Minibinder design against a FAS1-like dehydratase domain-containing protein

Target, from a Chloroflexota bacterium (possibly one domain of the protein): MSDDESLITPAMEAAIGTEGEARNVTVDKELVLRLMHALDEEDADLLAAVESGDTSYPIPTYALLTTSTSQRQLEVPDAPERALMAADAWEVKADIHLGDKLTIVPRLAEIQERIGGRVGHSLFIHHEWVYTNQDEVEVARVRRTVTHFQTRHTGE

Starting minibinder, 68 residues: VEYLEIIFRGPYIEVSYSRGDKQIFLKVFIPNGDVEVEVSDDDDDKKEVRRLAKIARLAAKMFSDYFQ

Co-folded model of the target and the binder:
Amino acid sequence: MSDDESLITPAMEAAIGTEGEARNVTVDKELVLRLMHALDEEDADLLAAVESGDTSYPIPTYALLTTSTSQRQLEVPDAPERALMAADAWEVKADIHLGDKLTIVPRLAEIQERIGGRVGHSLFIHHEWVYTNQDEVEVARVRRTVTHFQTRHTGE
Amino acid sequence: VEYLEIIFRGPYIEVSYSRGDKQIFLKVFIPNGDVEVEVSDDDDDKKEVRRLAKIARLAAKMFSDYFQ
């Protein structure tokens, strides 16, 4: 693509707002507990609740990291080949409990074109994952921003 | 509502955390794990800062292919 053309193609524009295949995950006690220990969780009541398998006690929100392998990115047509992670953001909107059955739906939320700066002509591609529980309540949104670019210089 | 954002700057990540009125902003240096606290509404909350830094480092490792 020439330097005087937009990096955004018609196929790419058509992909904005599309959703992908859902992934289903059950909030697993053993994975949550393992992560709590790795992060030196010190709340004794919380640790005891999770160890006992208490499904009524809210788990720590960082336990959503145990679901990261279910966050598959949608392919973006015509995206420049080089990519760098720019940001990862987690918004937790409701309590999450052991045994919750989470449905994780990926979407291509937004694409922003940038003309200048250190990497030059680039796209900020915003991926999003919407988490809903077994009661169809949205409990979280995860947004991941990846910068895509093509030049002979990638931020030198 | 609880919000956590990790921004990748190459050798370090910026971490922005909020829950209600509580706000924490810090930098975590990936190679050695050094932490610089830039903003905290509760200066005595050293344990939560350490946990946030560990969470950010773990998240960064999960995406390490983008951090070279």

The binder's first strand paired with a target strand through backbone hydrogen bonds to Ala86, Asp88, Trp90 and Val92. Its helix ran from the target's acidic loop (Asp40 to Asp43), across Leu39, Tyr62 and Leu65, to Met85. All structures and outcomes here reflect a prediction model's assessment of the interface, and none was measured experimentally.

Each design changed binder residues in the template, meaning the best design so far, initially the starting sequence.

1. The first design had tryptophan in place of Tyr3, methionine in place of Leu4 and tryptophan in place of Tyr66. On the target, Tyr3 had touched Ala89 and Glu91, Leu4 had paired with Trp90, and Tyr66 had covered Ala83 to Met85. Predicted binding was about the same, and the template stayed. Trp3 and Met4 packed against target Trp90, while Trp66 moved to target Gln71 and Arg144, so gains may have offset losses.

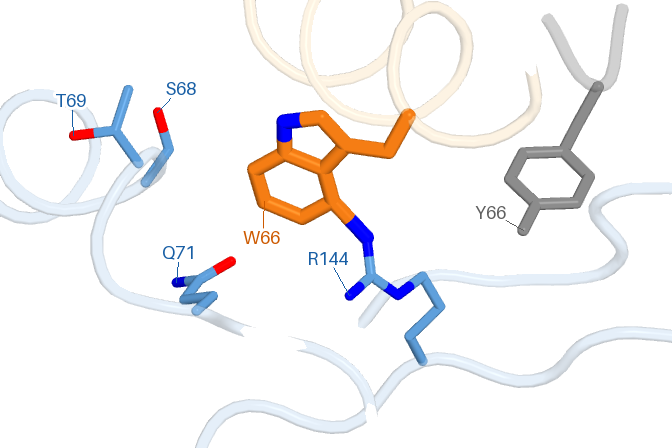
Tryptophan (orange) in place of Tyr66 (gray, old binder overlaid on the new pose), with target Ser68, Thr69, Gln71 and Arg144 in blue. These views use one predicted model apiece and draw its polar contacts as dashes; a bond that most other predictions lack is treated as absent in the text.

2. Next came tryptophan in place of Glu2, histidine in place of Leu4 and valine in place of Lys54. The old residues had hydrogen-bonded to target Thr61, Val92 and Trp90, touched Leu39 and formed a salt bridge with Asp40. Predicted affinity decreased sharply, and the design was dropped. The binder could no longer be placed reliably, leaving no contacts to interpret. Removing polar anchors from both strand and helix may have been responsible.

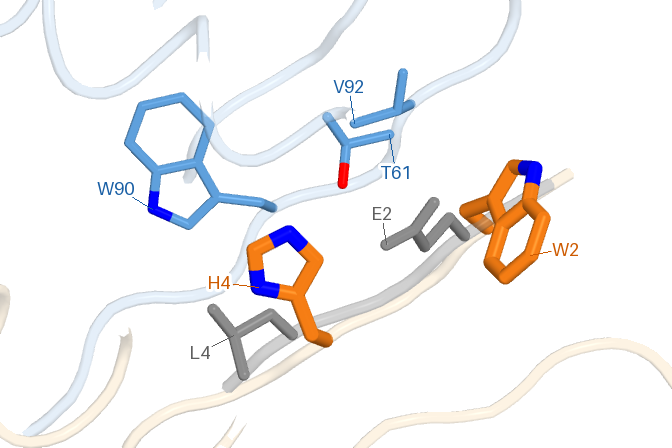
Tryptophan in place of Glu2 and histidine in place of Leu4, with target Thr61, Trp90 and Val92.

3. The only change was phenylalanine in place of Ile6, whose backbone had paired with target Asp88. Predicted binding was stronger, and this became the template. Phe6 kept the pairing and also rested against Asp88, suggesting that a broad aromatic ring filled the space beside the target strand better.

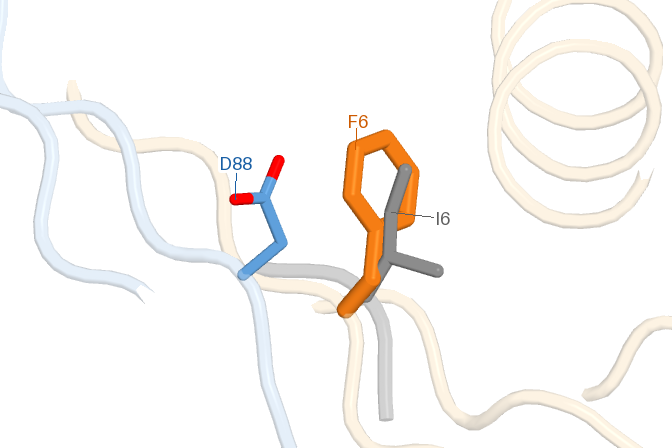
Phenylalanine in place of Ile6, beside target Asp88.

4. This design had threonine in place of Leu4, the backbone partner of target Trp90, and leucine in place of Ile7, which had grazed target Ala86 and Ala87. Predicted affinity hardly moved, and neither change was kept. Thr4 added packing against Trp90 and Leu7 against Ala87, apparently too little to matter.

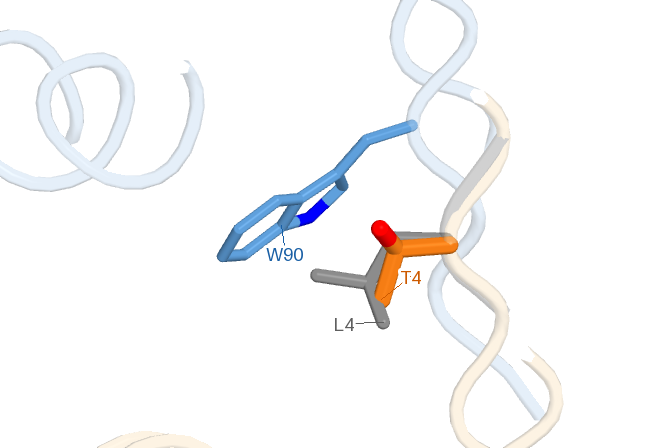
Threonine in place of Leu4, beside target Trp90.

5. At the C-terminus, asparagine stood in place of Gln68, which had only brushed target Leu84. The design matched the template in silico and was set aside. Asn68 made no lasting contact, so there had probably been little to lose.

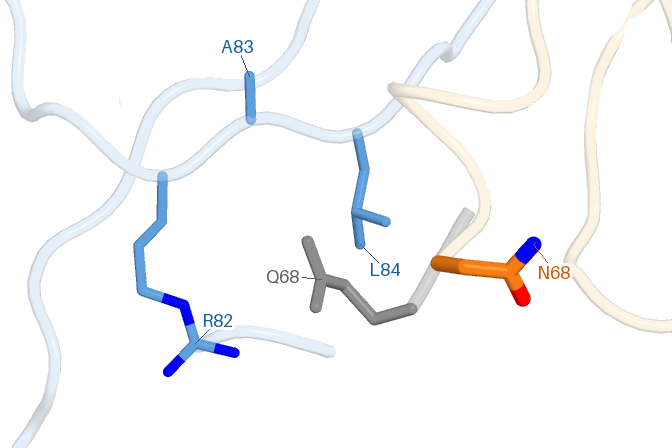
Asparagine in place of Gln68, with target Arg82, Ala83 and Leu84.

6. Valine was put in place of both Phe8 and Phe63. The first ring had covered target Met85 to Ala87, and the second target Met85, Asp88 and Arg144. The result was expected to be a weaker binder and was dropped. Val8 kept only its backbone bond, and Val63 reached only Met85. Valine was probably too short for this surface, although neither change was tested alone.

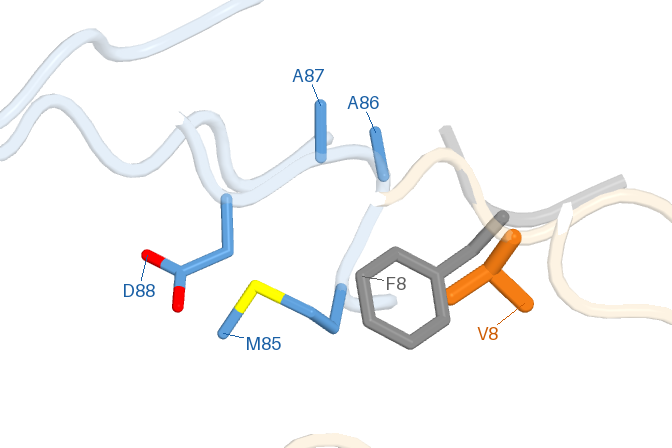
Valine in place of Phe8, with target Met85 to Asp88.

7. The changes were arginine in place of both Lys47 and Lys54, and leucine in place of Phe67. The lysines had formed salt bridges with target Glu42 and Asp40 respectively, while Phe67 had skimmed target Leu84. Predicted binding was similar, so the template stood. Both arginines kept the bridges and added packing, and Leu67 remained peripheral. Conserving the positive charges likely conserved the interaction.

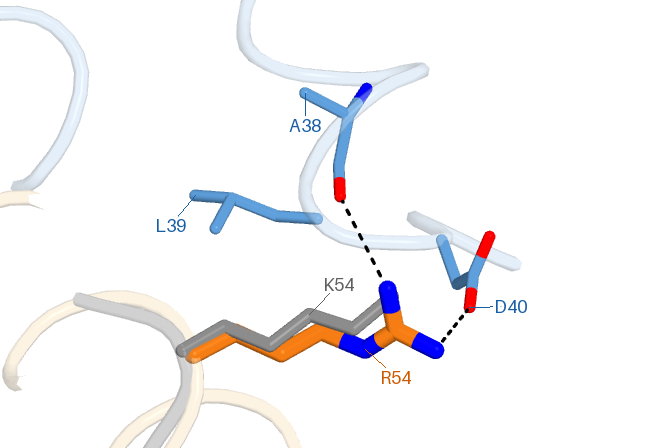
Arginine in place of Lys54, with target Ala38, Leu39 and Asp40.

8. This design combined threonine in place of Leu4, arginine in place of Lys54 and valine in place of Ile55. On the target, Leu4 had paired with Trp90, Lys54 had met Leu39 and Asp40, and Ile55 had touched Leu39, Tyr62 and Leu65. It outperformed the template in silico and replaced it. Thr4, Val55 and the binder's Phe6 now packed against target Trp90. Arg54 hydrogen-bonded to the backbone of target Asp40, and both it and binder Arg50 formed salt bridges with target Glu42. The smaller valine may have let the helix settle differently. It was the only change not already seen in a neutral design, but the three could have acted together.

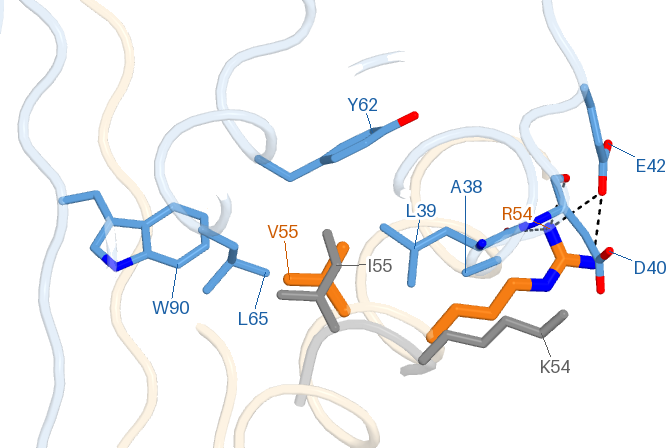
Arginine in place of Lys54 and valine in place of Ile55, with target Leu39, Asp40, Glu42, Tyr62 and Trp90.

9. Valine went in place of Ile7, glutamine in place of Leu58 and tyrosine in place of Phe63. Ile7 had scarcely met the target, Leu58 had leaned on its Leu39, and Phe63 on its Met85, Asp88 and Arg144. Expected affinity was essentially unchanged, and nothing was carried forward. Val7 stayed marginal, Gln58 touched target Leu39 and Leu65, and Tyr63 added hydrogen bonds to Asp88 and Arg144. Those bonds may only have repaid the cost of removing water from the polar groups.

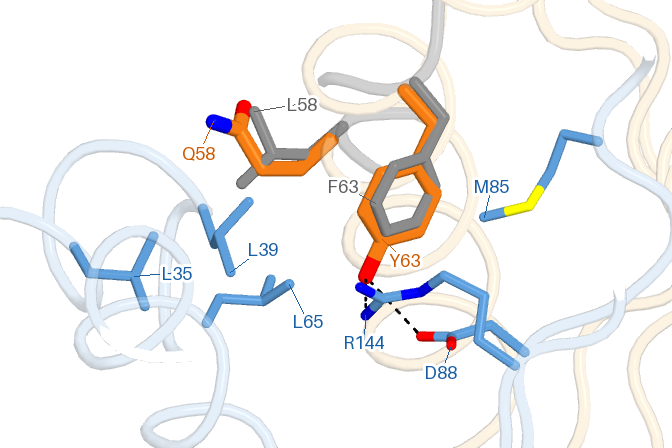
Tyrosine in place of Phe63 and glutamine in place of Leu58, with target Leu39, Leu65, Met85, Asp88 and Arg144.

10. Tyrosine in place of Glu2 was paired with glutamine in place of Phe8. Glu2 had bonded to target Thr61 and Val92, and Phe8 had lain over target Met85 to Ala87. Predicted binding was weaker, and the template was retained. Tyr2 preserved the hydrogen bonds, but Gln8 packed only against Ala86, and several helix contacts shifted. Losing hydrophobic cover on Met85 was a plausible cause, though it was not isolated.

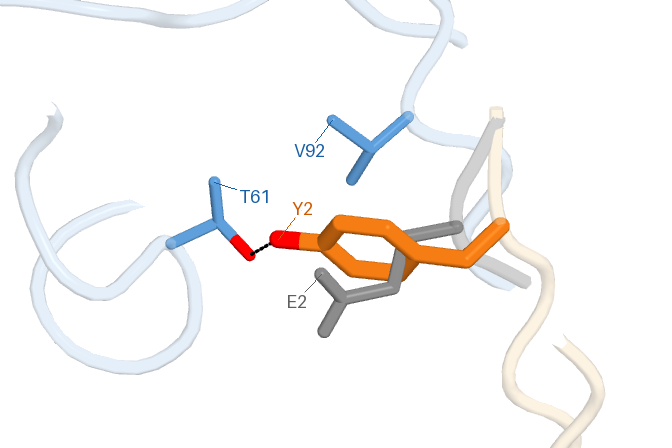
Tyrosine in place of Glu2, with target Thr61 and Val92.

11. This design carried methionine in place of Arg9, lysine in place of Gly10 and asparagine in place of Gln68. Arg9 had grazed target Arg118, and the others had no consistent partner. Predicted binding was far weaker, and the changes were discarded. The binder adopted a different pose, with none of the new residues engaging the target. Contacts did not explain this, though the loop after the first strand may have needed glycine's backbone flexibility.

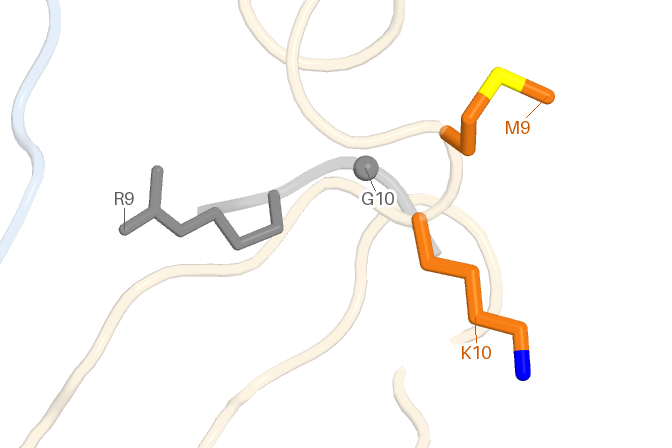
Methionine in place of Arg9 and lysine in place of Gly10, with the old binder overlaid on the new pose.

12. The changes were histidine in place of Tyr3, leucine in place of Phe8 and glutamine in place of Leu58. Their target partners had been Ala89 and Glu91, Met85 to Ala87, and Leu39, respectively. Predicted affinity held roughly level, so the template stayed. His3 kept Glu91, Leu8 kept Met85 and the backbone bond, and Gln58 added target Leu65. Unlike valine or glutamine at position 8, leucine still reached Met85, which may explain why it was tolerated.

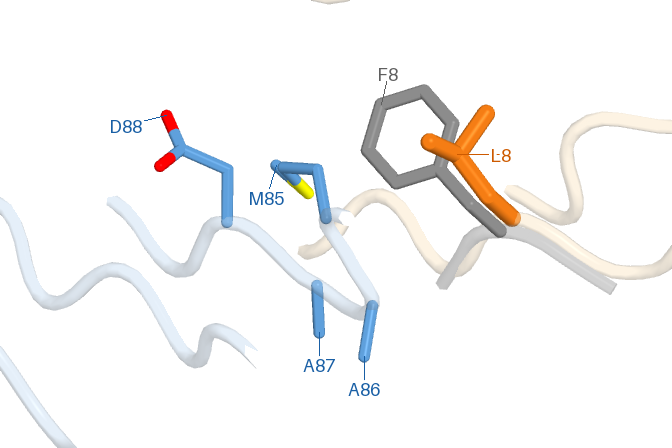
Leucine in place of Phe8, with target Met85 to Asp88.

13. At the N-terminus, serine stood in place of Val1, which had rested on target Glu91. The change was expected to have little effect on affinity and was not kept. Ser1 only brushed target Glu91 and Val92, and binder Phe6 stopped packing against target Asp88. Neither lost contact seemed essential.

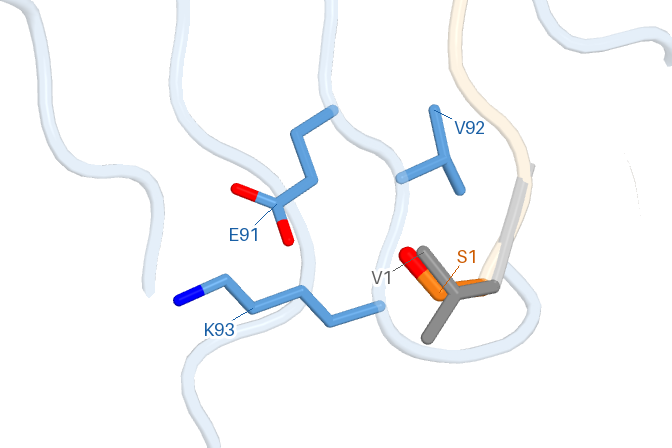
Serine in place of Val1, with target Glu91, Val92 and Lys93.

14. Phenylalanine went in place of Ile7, which had skimmed target Ala86 and Ala87, and leucine in place of Ala59, which had lacked a regular contact. Predicted affinity increased, making this the template. Phe7 remained marginal, whereas Leu59 reached target Leu65 and Trp90. Binder Tyr66 also gained a backbone bond to target Met85, while losing a hydrogen bond to target Gln73. Leucine probably filled a hydrophobic gap left by alanine, though the two changes were not separated.

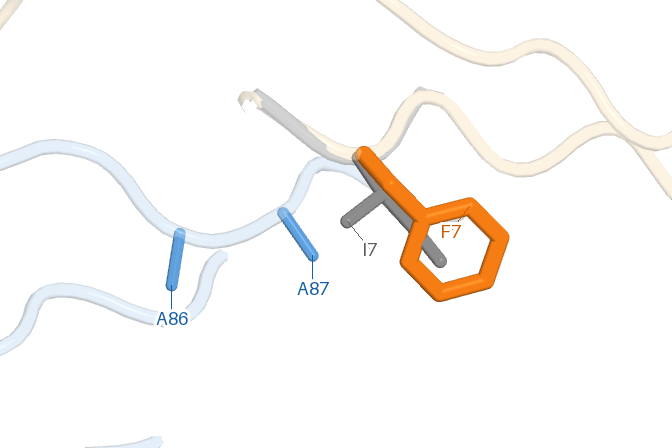
Phenylalanine in place of Ile7, with target Ala86 and Ala87.

15. This design had leucine in place of Phe7, at the fringe of the interface, and arginine in place of Lys47, which had touched target Glu42. It performed like the template in silico and was not adopted. Arg47 added a salt bridge to target Asp43, perhaps too exposed to water to count. Leu7 stayed marginal, suggesting that the ring there was dispensable.

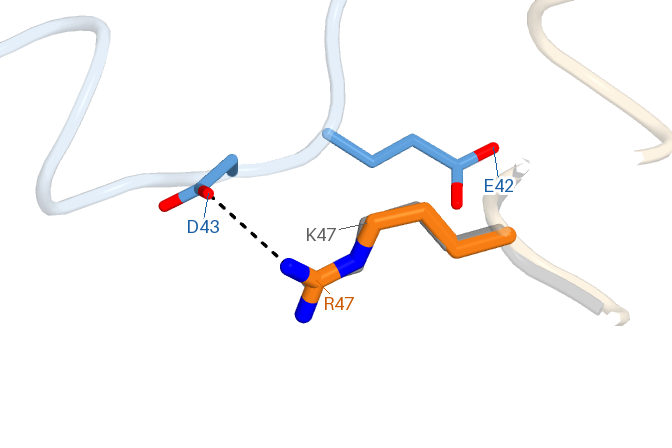
Arginine in place of Lys47, with target Glu42 and Asp43.

16. Tyrosine was tried in place of Leu58, a neighbor of target Leu39. Predicted binding was comparable, and the template stood. Tyr58 spread across target Leu35, Leu39 and Leu65, while binder Gln68 lost its packing against target Leu84. As with glutamine, a wider reach from position 58 seemed to add little.

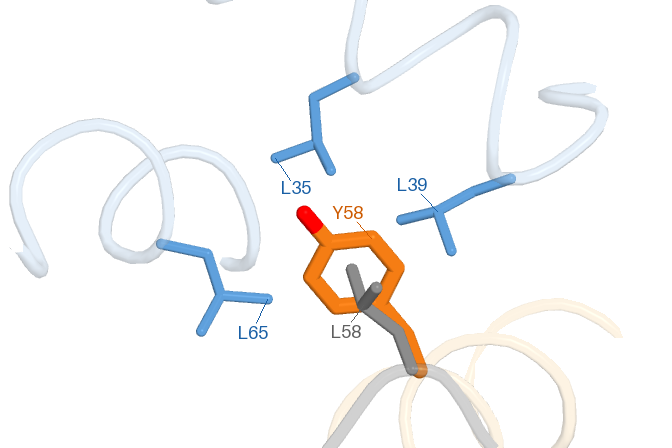
Tyrosine in place of Leu58, with target Leu35, Leu39 and Leu65.

17. Isoleucine in place of Phe6 came with valine in place of Arg51. Phe6 had paired with target Asp88 and touched Trp90, while Arg51 had formed a salt bridge with target Glu41 and touched Tyr62. The pair was expected to reduce affinity and was dropped. Ile6 kept the same partners, as did Val51, but without the salt bridge. Both the lost charge and the lost ring, favored in design 3, probably contributed.

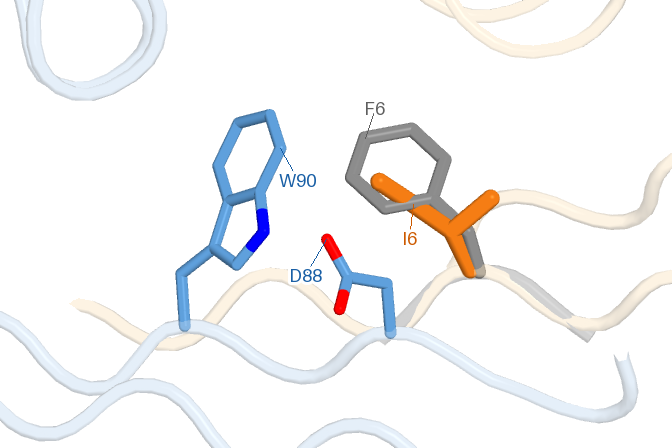
Isoleucine in place of Phe6, with target Asp88 and Trp90.

18. Methionine went in place of Phe6, beside target Asp88 and Trp90, and glycine in place of Arg54, which had engaged target Leu39, Asp40 and Glu42. The design underperformed in silico and was not kept. Met6 retained its partners, but Gly54 merely grazed Leu39, and binder Leu59 and Met62 came away from target Leu65. Glycine may have both removed an anchor and loosened the helix, although methionine could have contributed to the decline.

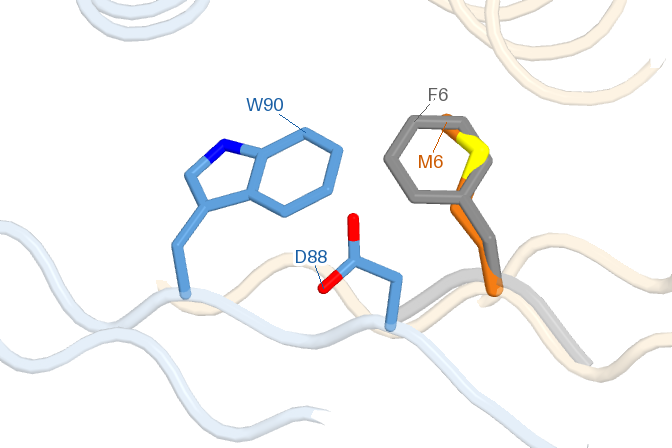
Methionine in place of Phe6, with target Asp88 and Trp90.

The best overall was design 14, expected to be a much stronger binder than the start, with a confidently predicted interface. It carried the changes to Thr4, Phe6, Phe7, Arg54, Val55 and Leu59.

Final sequence: VEYTEFFFRGPYIEVSYSRGDKQIFLKVFIPNGDVEVEVSDDDDDKKEVRRLARVARLLAKMFSDYFQ

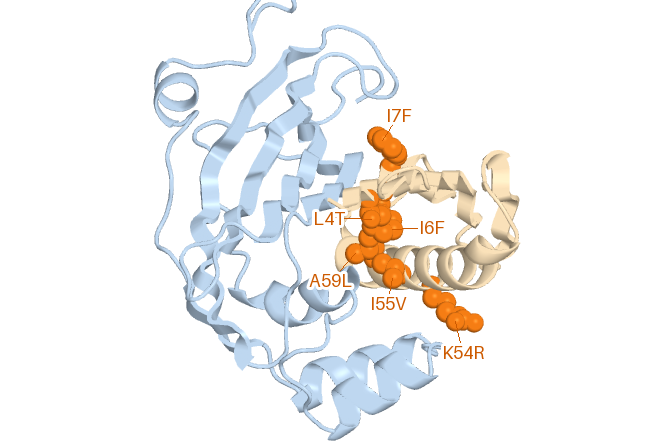
The final complex, with the target pale blue, the binder pale orange and side chains that differ from the start as orange spheres.

The predictions favored a binder that paired with the target strand through positions 2, 4, 6 and 8 and covered the adjoining hydrophobic surface. Phenylalanine at 6 was the only improvement shown by a single change. Around target Trp90 it was joined by compact threonine and valine at 4 and 55, and by leucine at 59. Near target Met85, the favored designs had large hydrophobic or aromatic side chains at 8, 63 and 66. The target's acidic loop was best matched by positive residues at binder positions 50, 51 and 54.

Binder positions 1, 3, 7, 58, 67 and 68 tolerated the changes tried, and extra contacts alone often brought no predicted gain. Judging from combined changes, the predictions disfavored small or polar replacements at 8, a small one at 63, loss of charge at 51 or 54, bulky rings at both 2 and 4, and disturbance of the binder's Arg9 and Gly10.